The target was a zinc finger DksA/TraR C4-type domain-containing protein from Chloroflexota.

Target sequence: MPKNYTELRQILQAKEQNLSHQLESIESRVLEEGVGYSNHMADAGSEVFEQGRNVGLRRQLTRSYEDVQRASKKFDDGTYGICESCGGIINTPRLEVLPAARYCITCATRLESRR

Starting minibinder sequence: SNEKNANALAVAYRAIELMEKGASPKQAKRMVKTLKFEAKGVDKPVRKHIRAIIRLIKAYGKTKDPKKAKKLVKKMKKALDKAIKEARKLEAQQ

Predicted complex (target, then binder):
């Protein structure tokens, strides 16, 4: 395993722990809002707006967490740094900035333009 | 953004590899165009070093001296390392 990859693995592990803590924090807020186990006492405008924001943040954090877990598992499989689309090598400067990158720059650009 | 920074750094890396293998003036000019495009979206601390790489590629395309060309490639690599450090610093602040 290249020396830079050892550092990147550690960065991903720290991100994973940080994201896990953030997700637990969001989960606790959702449980507190569910006191009484029903849809009591909706301050409809304010409460719905706040719940919508928390759902969006949870979704975003979940995607980030899954990406970090996917990247971390690649160190166990020996596939870290390999583009999931073309099988080519993701160059090191890209990984140093985006440790959870799934695609090389060529494939990432192509996939982005098809959205 | 970090994705834009990563894209520009990846393109800069490819450009430097091409120069190291012996790029023509036409190839150097093409890489300058591509890298200028990528630089538009990067954060200012990273862009500073990408612009330095662009200037070095332009000088590479004008020189006929192989020893000067090698020295320019070495400077490009140093500027890339600085750009990567800046991008990683910004990522850590998030």

All structures and changes in binding were predictions, not measurements.

The first variant combined A to V at position 10 with L to E at position 80, and it ranked lower than the starting design. In binder helix 1, A10 had lain against target I105 and made a backbone hydrogen bond to target N91, while L80 in helix 4 had no consistent contact. The variant could not be placed reliably on the target, and neither substitution could be blamed separately. Both were discarded.

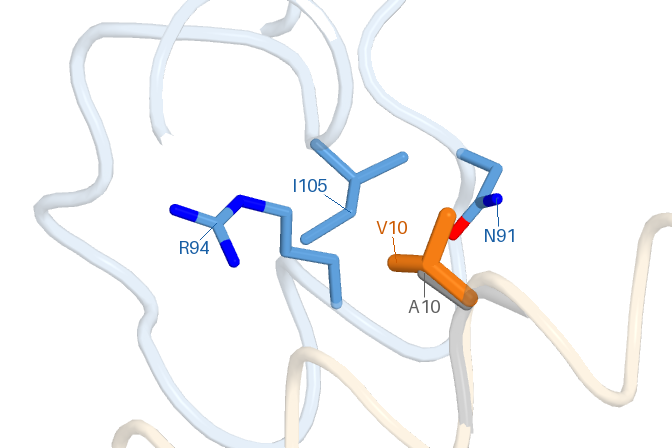
A to V at position 10, overlaid on the earlier pose, with the old side chain gray, the new one orange and target N91, R94 and I105 blue. Here and below, any dashes link polar atoms that lie close in one sampled model; the text goes by what most predictions agree on, which may be fewer bonds.

Changing E to W at position 91 left predicted binding about the same. The helix 4 glutamate had formed a salt bridge with target K15, whereas tryptophan rested on target I11, K15, L98 and P99. Helix 4 gained further contacts, but helix 1 lost some, including the hydrogen bond from N7 to target R94. Gains and losses may have cancelled, and glutamate stayed.

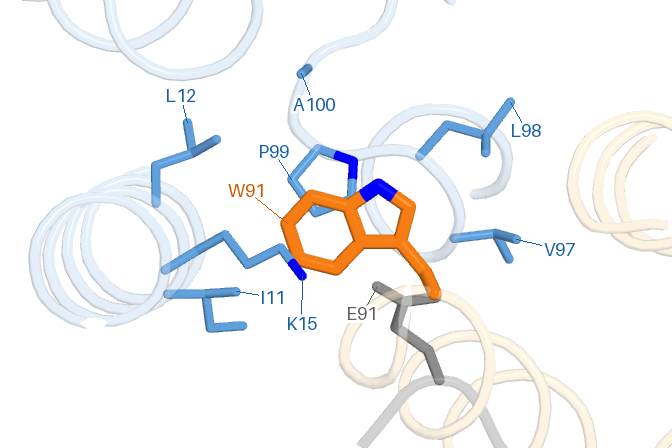
E to W at position 91, with target I11, K15, L98 and P99.

N to E at position 5 also made little difference to the ranking and was not kept. Both side chains only grazed target V97, suggesting that this helix 1 position was peripheral.

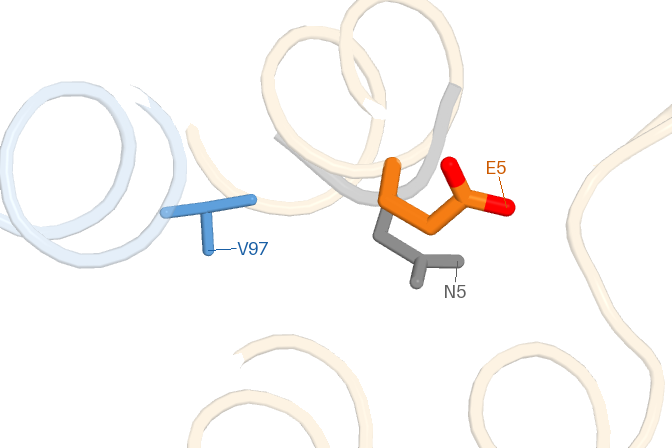
N to E at position 5, with target V97.

With R to Q at position 14, the binder was predicted to bind much more tightly. The helix 1 arginine had hydrogen-bonded to target T106, while glutamine merely brushed target N91 and I105. These contacts did not explain the gain, although confining a long, charged side chain may have cost more than its bond returned. This variant became the best design so far.

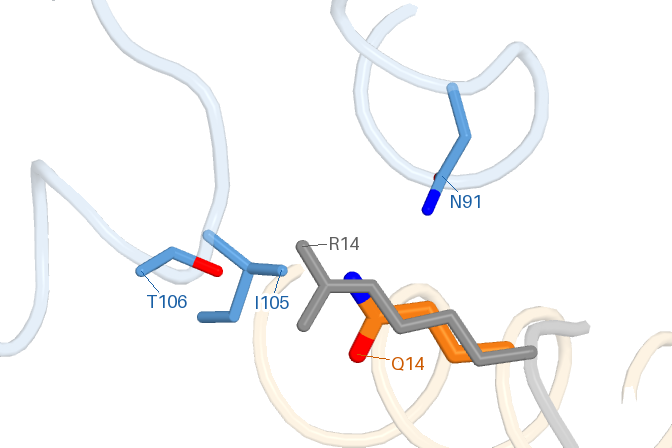
R to Q at position 14, with target N91, I105 and T106.

On that background, A to N at position 10 gave a far poorer predicted binder. Alanine had sat against target N91 and I105, and with asparagine no dependable binding arrangement emerged. The site probably lacked room for the larger, polar group.

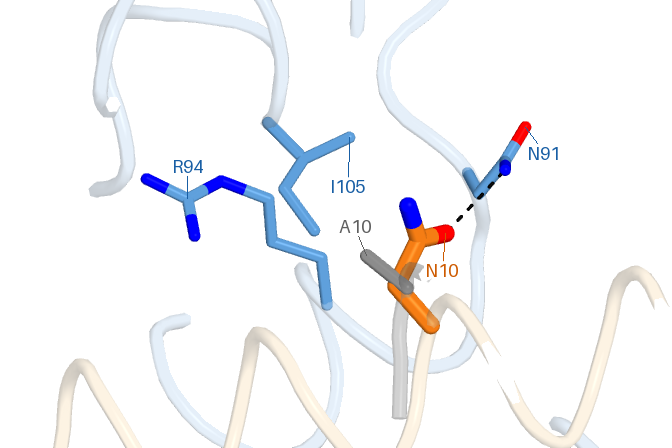
A to N at position 10, with target N91, R94 and I105.

The substitution of L to V at position 9 was expected to help. Leucine in helix 1 had only skimmed target P93 and V97, but valine settled onto P93. Binder N2 also gained a hydrogen bond to the backbone of target V97, while binder E3 and A6 lost contact with target L98 and R94, respectively. The shorter, branched side chain may have seated the helix better against this nonpolar patch, and it was carried forward.

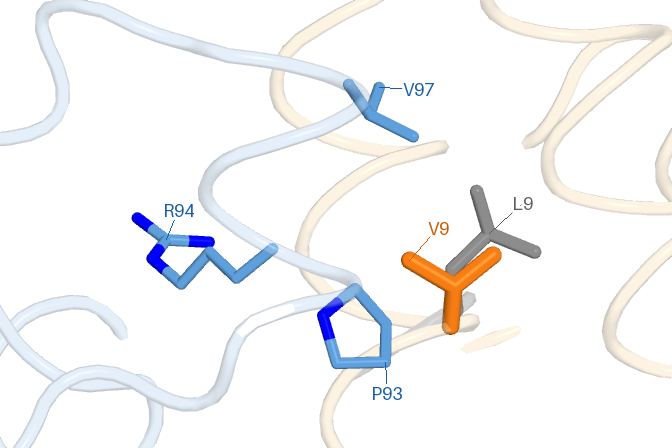
L to V at position 9, with target P93, R94 and V97.

A variant with N to Y at position 7 was predicted to bind more weakly than the best design so far. Tyrosine kept this helix 1 position against target I105 but hydrogen-bonded to target T109 instead of R94. Binder A10 also lost contact with target R94, and binder N2 lost its hydrogen bond. The compact asparagine seemed better suited to holding the helix near target R94.

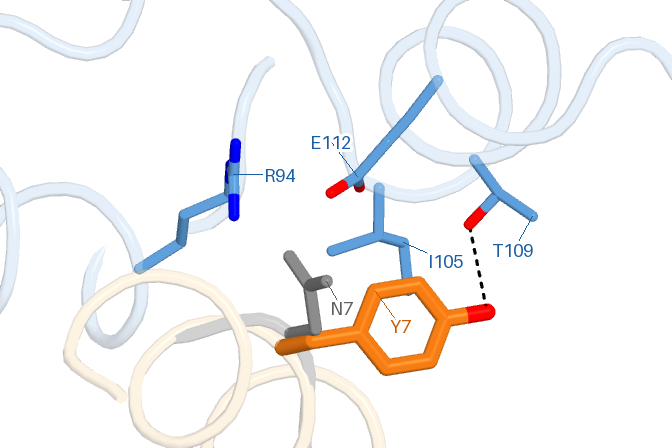
N to Y at position 7, with target R94, I105 and T109.

A to Q at position 10 ranked far lower. Glutamine touched target N91 and I105 but lacked alanine's backbone hydrogen bond and its contact with target R94. Although binder V9 now reached target V97, binder N2, Y13 and I84 each lost an interaction, as though the longer side chain had wedged the surfaces apart.

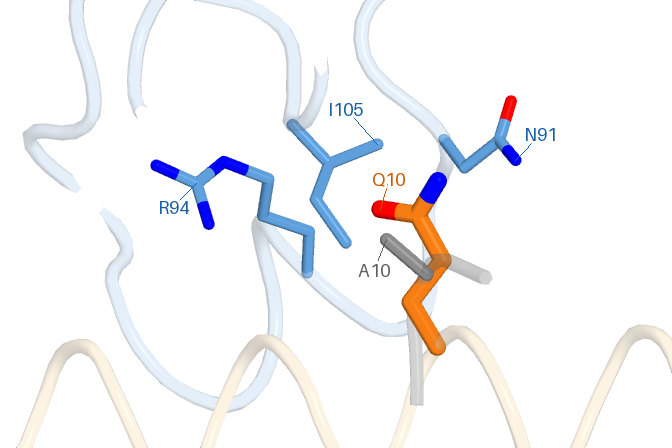
A to Q at position 10, with target N91, R94 and I105.

Changing A to E at position 6 was expected to hurt greatly. This helix 1 alanine had nestled against target V97 and L98, whereas the variant's placement was uncertain. A larger, charged side chain was presumably hard to bury against those hydrophobic residues.

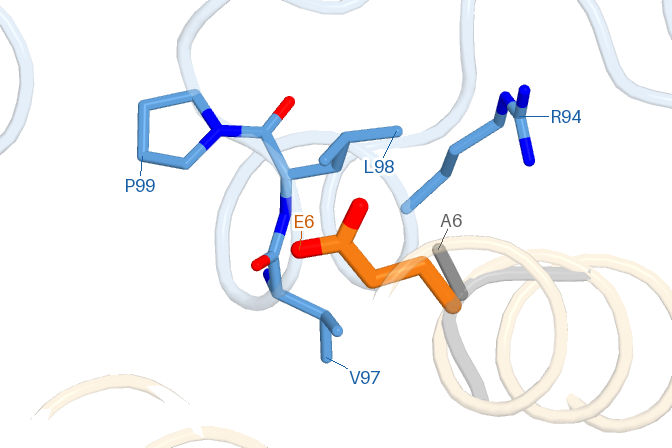
A to E at position 6, overlaid on the earlier pose, with target R94, V97 and L98.

L to H at position 80 produced a much poorer predicted binder. Leucine had made only glancing contact with target P93, while histidine lay against target M1 and P93. Binder A6 and A10 added contacts, but binder N2 lost its hydrogen bond and Y13 parted from target N91. The size of the drop was not evident from these contacts; leucine may have supported the binder's own hydrophobic packing.

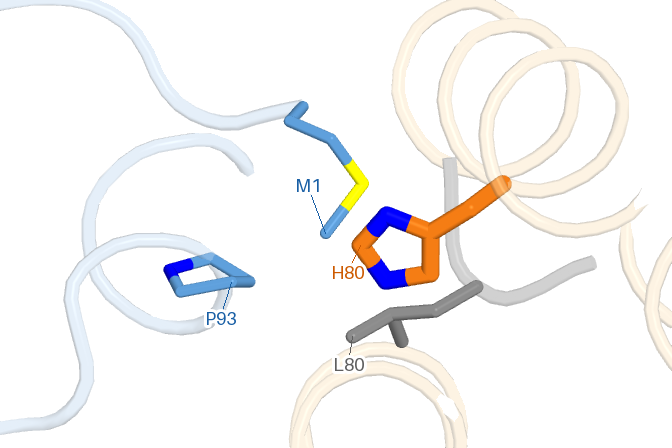
L to H at position 80, with target M1 and P93.

Predicted binding was essentially unchanged by R to M at position 88. The helix 4 arginine had formed salt bridges with target E7 and E96, and methionine preserved only the packing against E96. The charge pairs apparently added little, as is common near solvent. Arginine was retained.

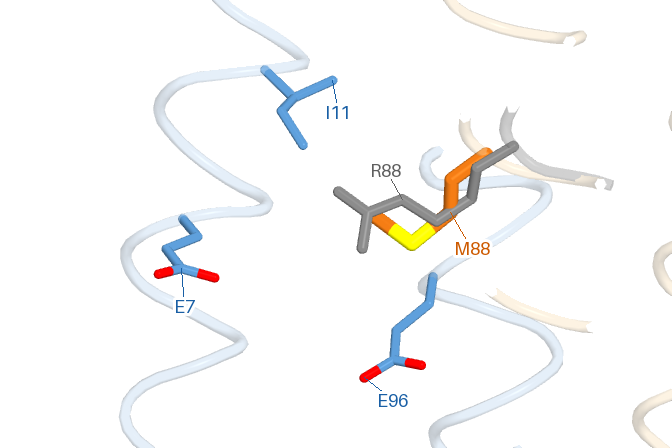
R to M at position 88, with target E7, I11 and E96.

The next variant paired N to L at position 2 with Y to N at position 13, and it was predicted to bind much more weakly. Leucine could not reproduce the hydrogen bond to the backbone of target V97 and scarcely reached target V97 and L98. Farther along helix 1, tyrosine had spanned target N91 and P93, whereas asparagine met only P93. Either loss, or both, could have been responsible.

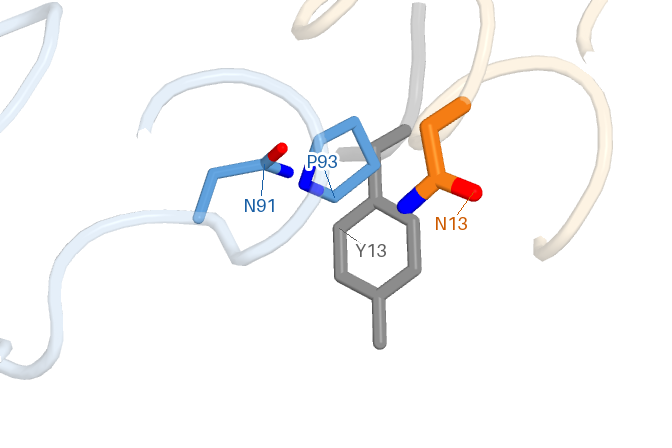
Y to N at position 13, with target N91 and P93.

With I to A at position 84, the design ranked far lower. Isoleucine in helix 4 had pressed against target P93 and E96, and the alanine variant had no well-defined position on the target. A methyl group was probably too small to fill that space.

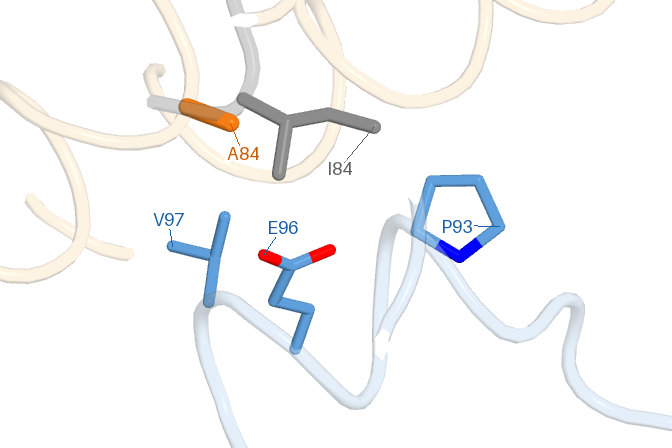
I to A at position 84, with target P93, E96 and V97.

A to G at position 10 was expected to hurt. Glycine kept the backbone hydrogen bond to target N91 but gave up contact with target R94 and I105, and binder N2 lost its hydrogen bond. Alanine's methyl group therefore seemed useful, though glycine's tendency to destabilize helices may also have contributed.

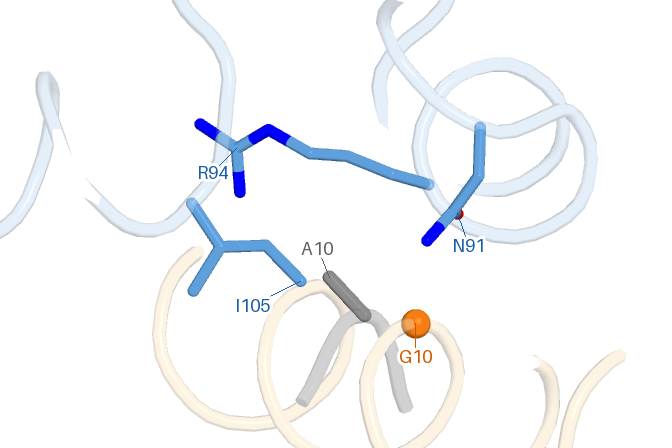
A to G at position 10, with target N91, R94 and I105.

Far weaker binding was predicted for A to F at position 6. Alanine's fit against target V97 and L98 gave way to a complex that could not be modelled with confidence. Since hydrophobic phenylalanine, like glutamate, fared badly, limited space was the likeliest shared cause.

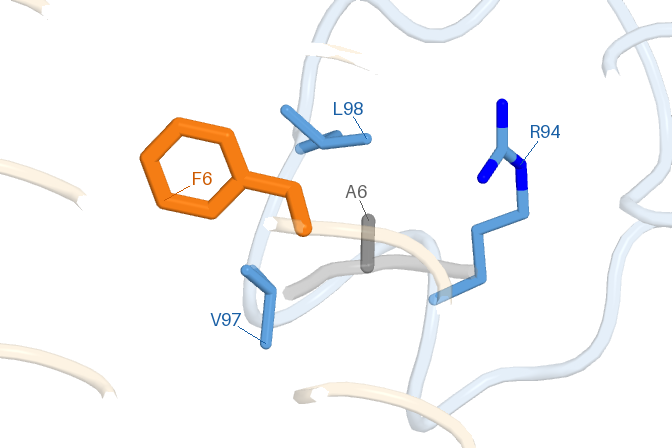
A to F at position 6, with target R94, V97 and L98.

Together, K to R at position 4 and V to Y at position 11 yielded a better predicted binder. In helix 1, lysine had hardly reached target E112, whereas arginine formed a salt bridge with it. Tyrosine kept valine's contact with target I105 and added a hydrogen bond to target T109, and binder V9 gained contact with target V97. Both new side chains plausibly benefited from longer reach, but their contributions were not separated. Both were carried forward.

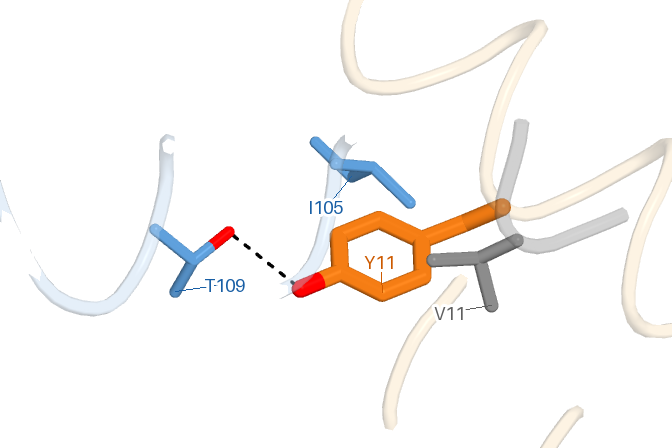
V to Y at position 11, with target I105 and T109.

A variant with E to V at position 3 and R to N at position 4 ranked about level with the best design so far. Valine rested on target L98, which glutamate had only grazed, while asparagine lost the salt bridge to target E112. The effects may have offset each other, or both may have been small. Neither substitution was kept.

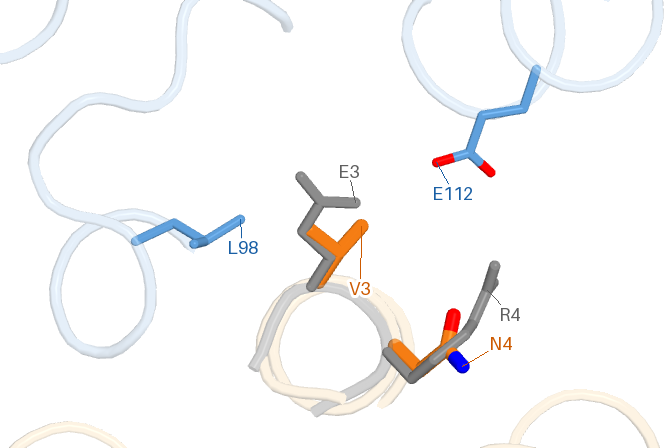
E to V at position 3 and R to N at position 4, with target L98 and E112.

The best design overall carried K to R at position 4, L to V at position 9, V to Y at position 11 and R to Q at position 14. It was predicted to bind much more tightly than the starting design, with a confidently modelled interface.

Final sequence: SNERNANAVAYAYQAIELMEKGASPKQAKRMVKTLKFEAKGVDKPVRKHIRAIIRLIKAYGKTKDPKKAKKLVKKMKKALDKAIKEARKLEAQQ

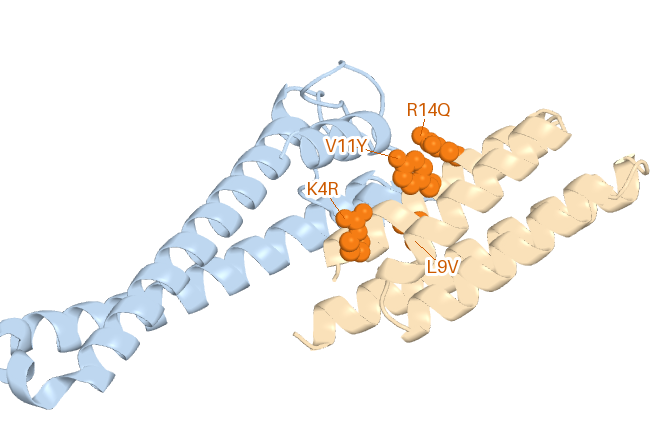
The final complex, with the target pale blue, the binder pale orange and side chains that differ from the start as orange spheres.

Overall, the predictions favored a binder whose helices 1 and 4 fitted closely around target P93, V97, L98 and I105. On the binder, this meant alanine at positions 6 and 10, compact valine at 9, and larger aliphatic side chains at 84 and, perhaps for the fold, at 80. Asparagine was preferred at position 7, where it bonded to target R94, and neutral glutamine was strongly preferred to arginine at 14. Binder N2 and Y13, like R4 and Y11, were supported only as pairs, each combining a polar contact near the helix's start with an aromatic ring against the target. Positions 5, 88 and 91 tolerated the substitutions tried, even at the cost of salt bridges. The predictions argued against enlarging binder positions 6, 7 or 10, trimming 10 or 84, and placing a polar side chain at 80.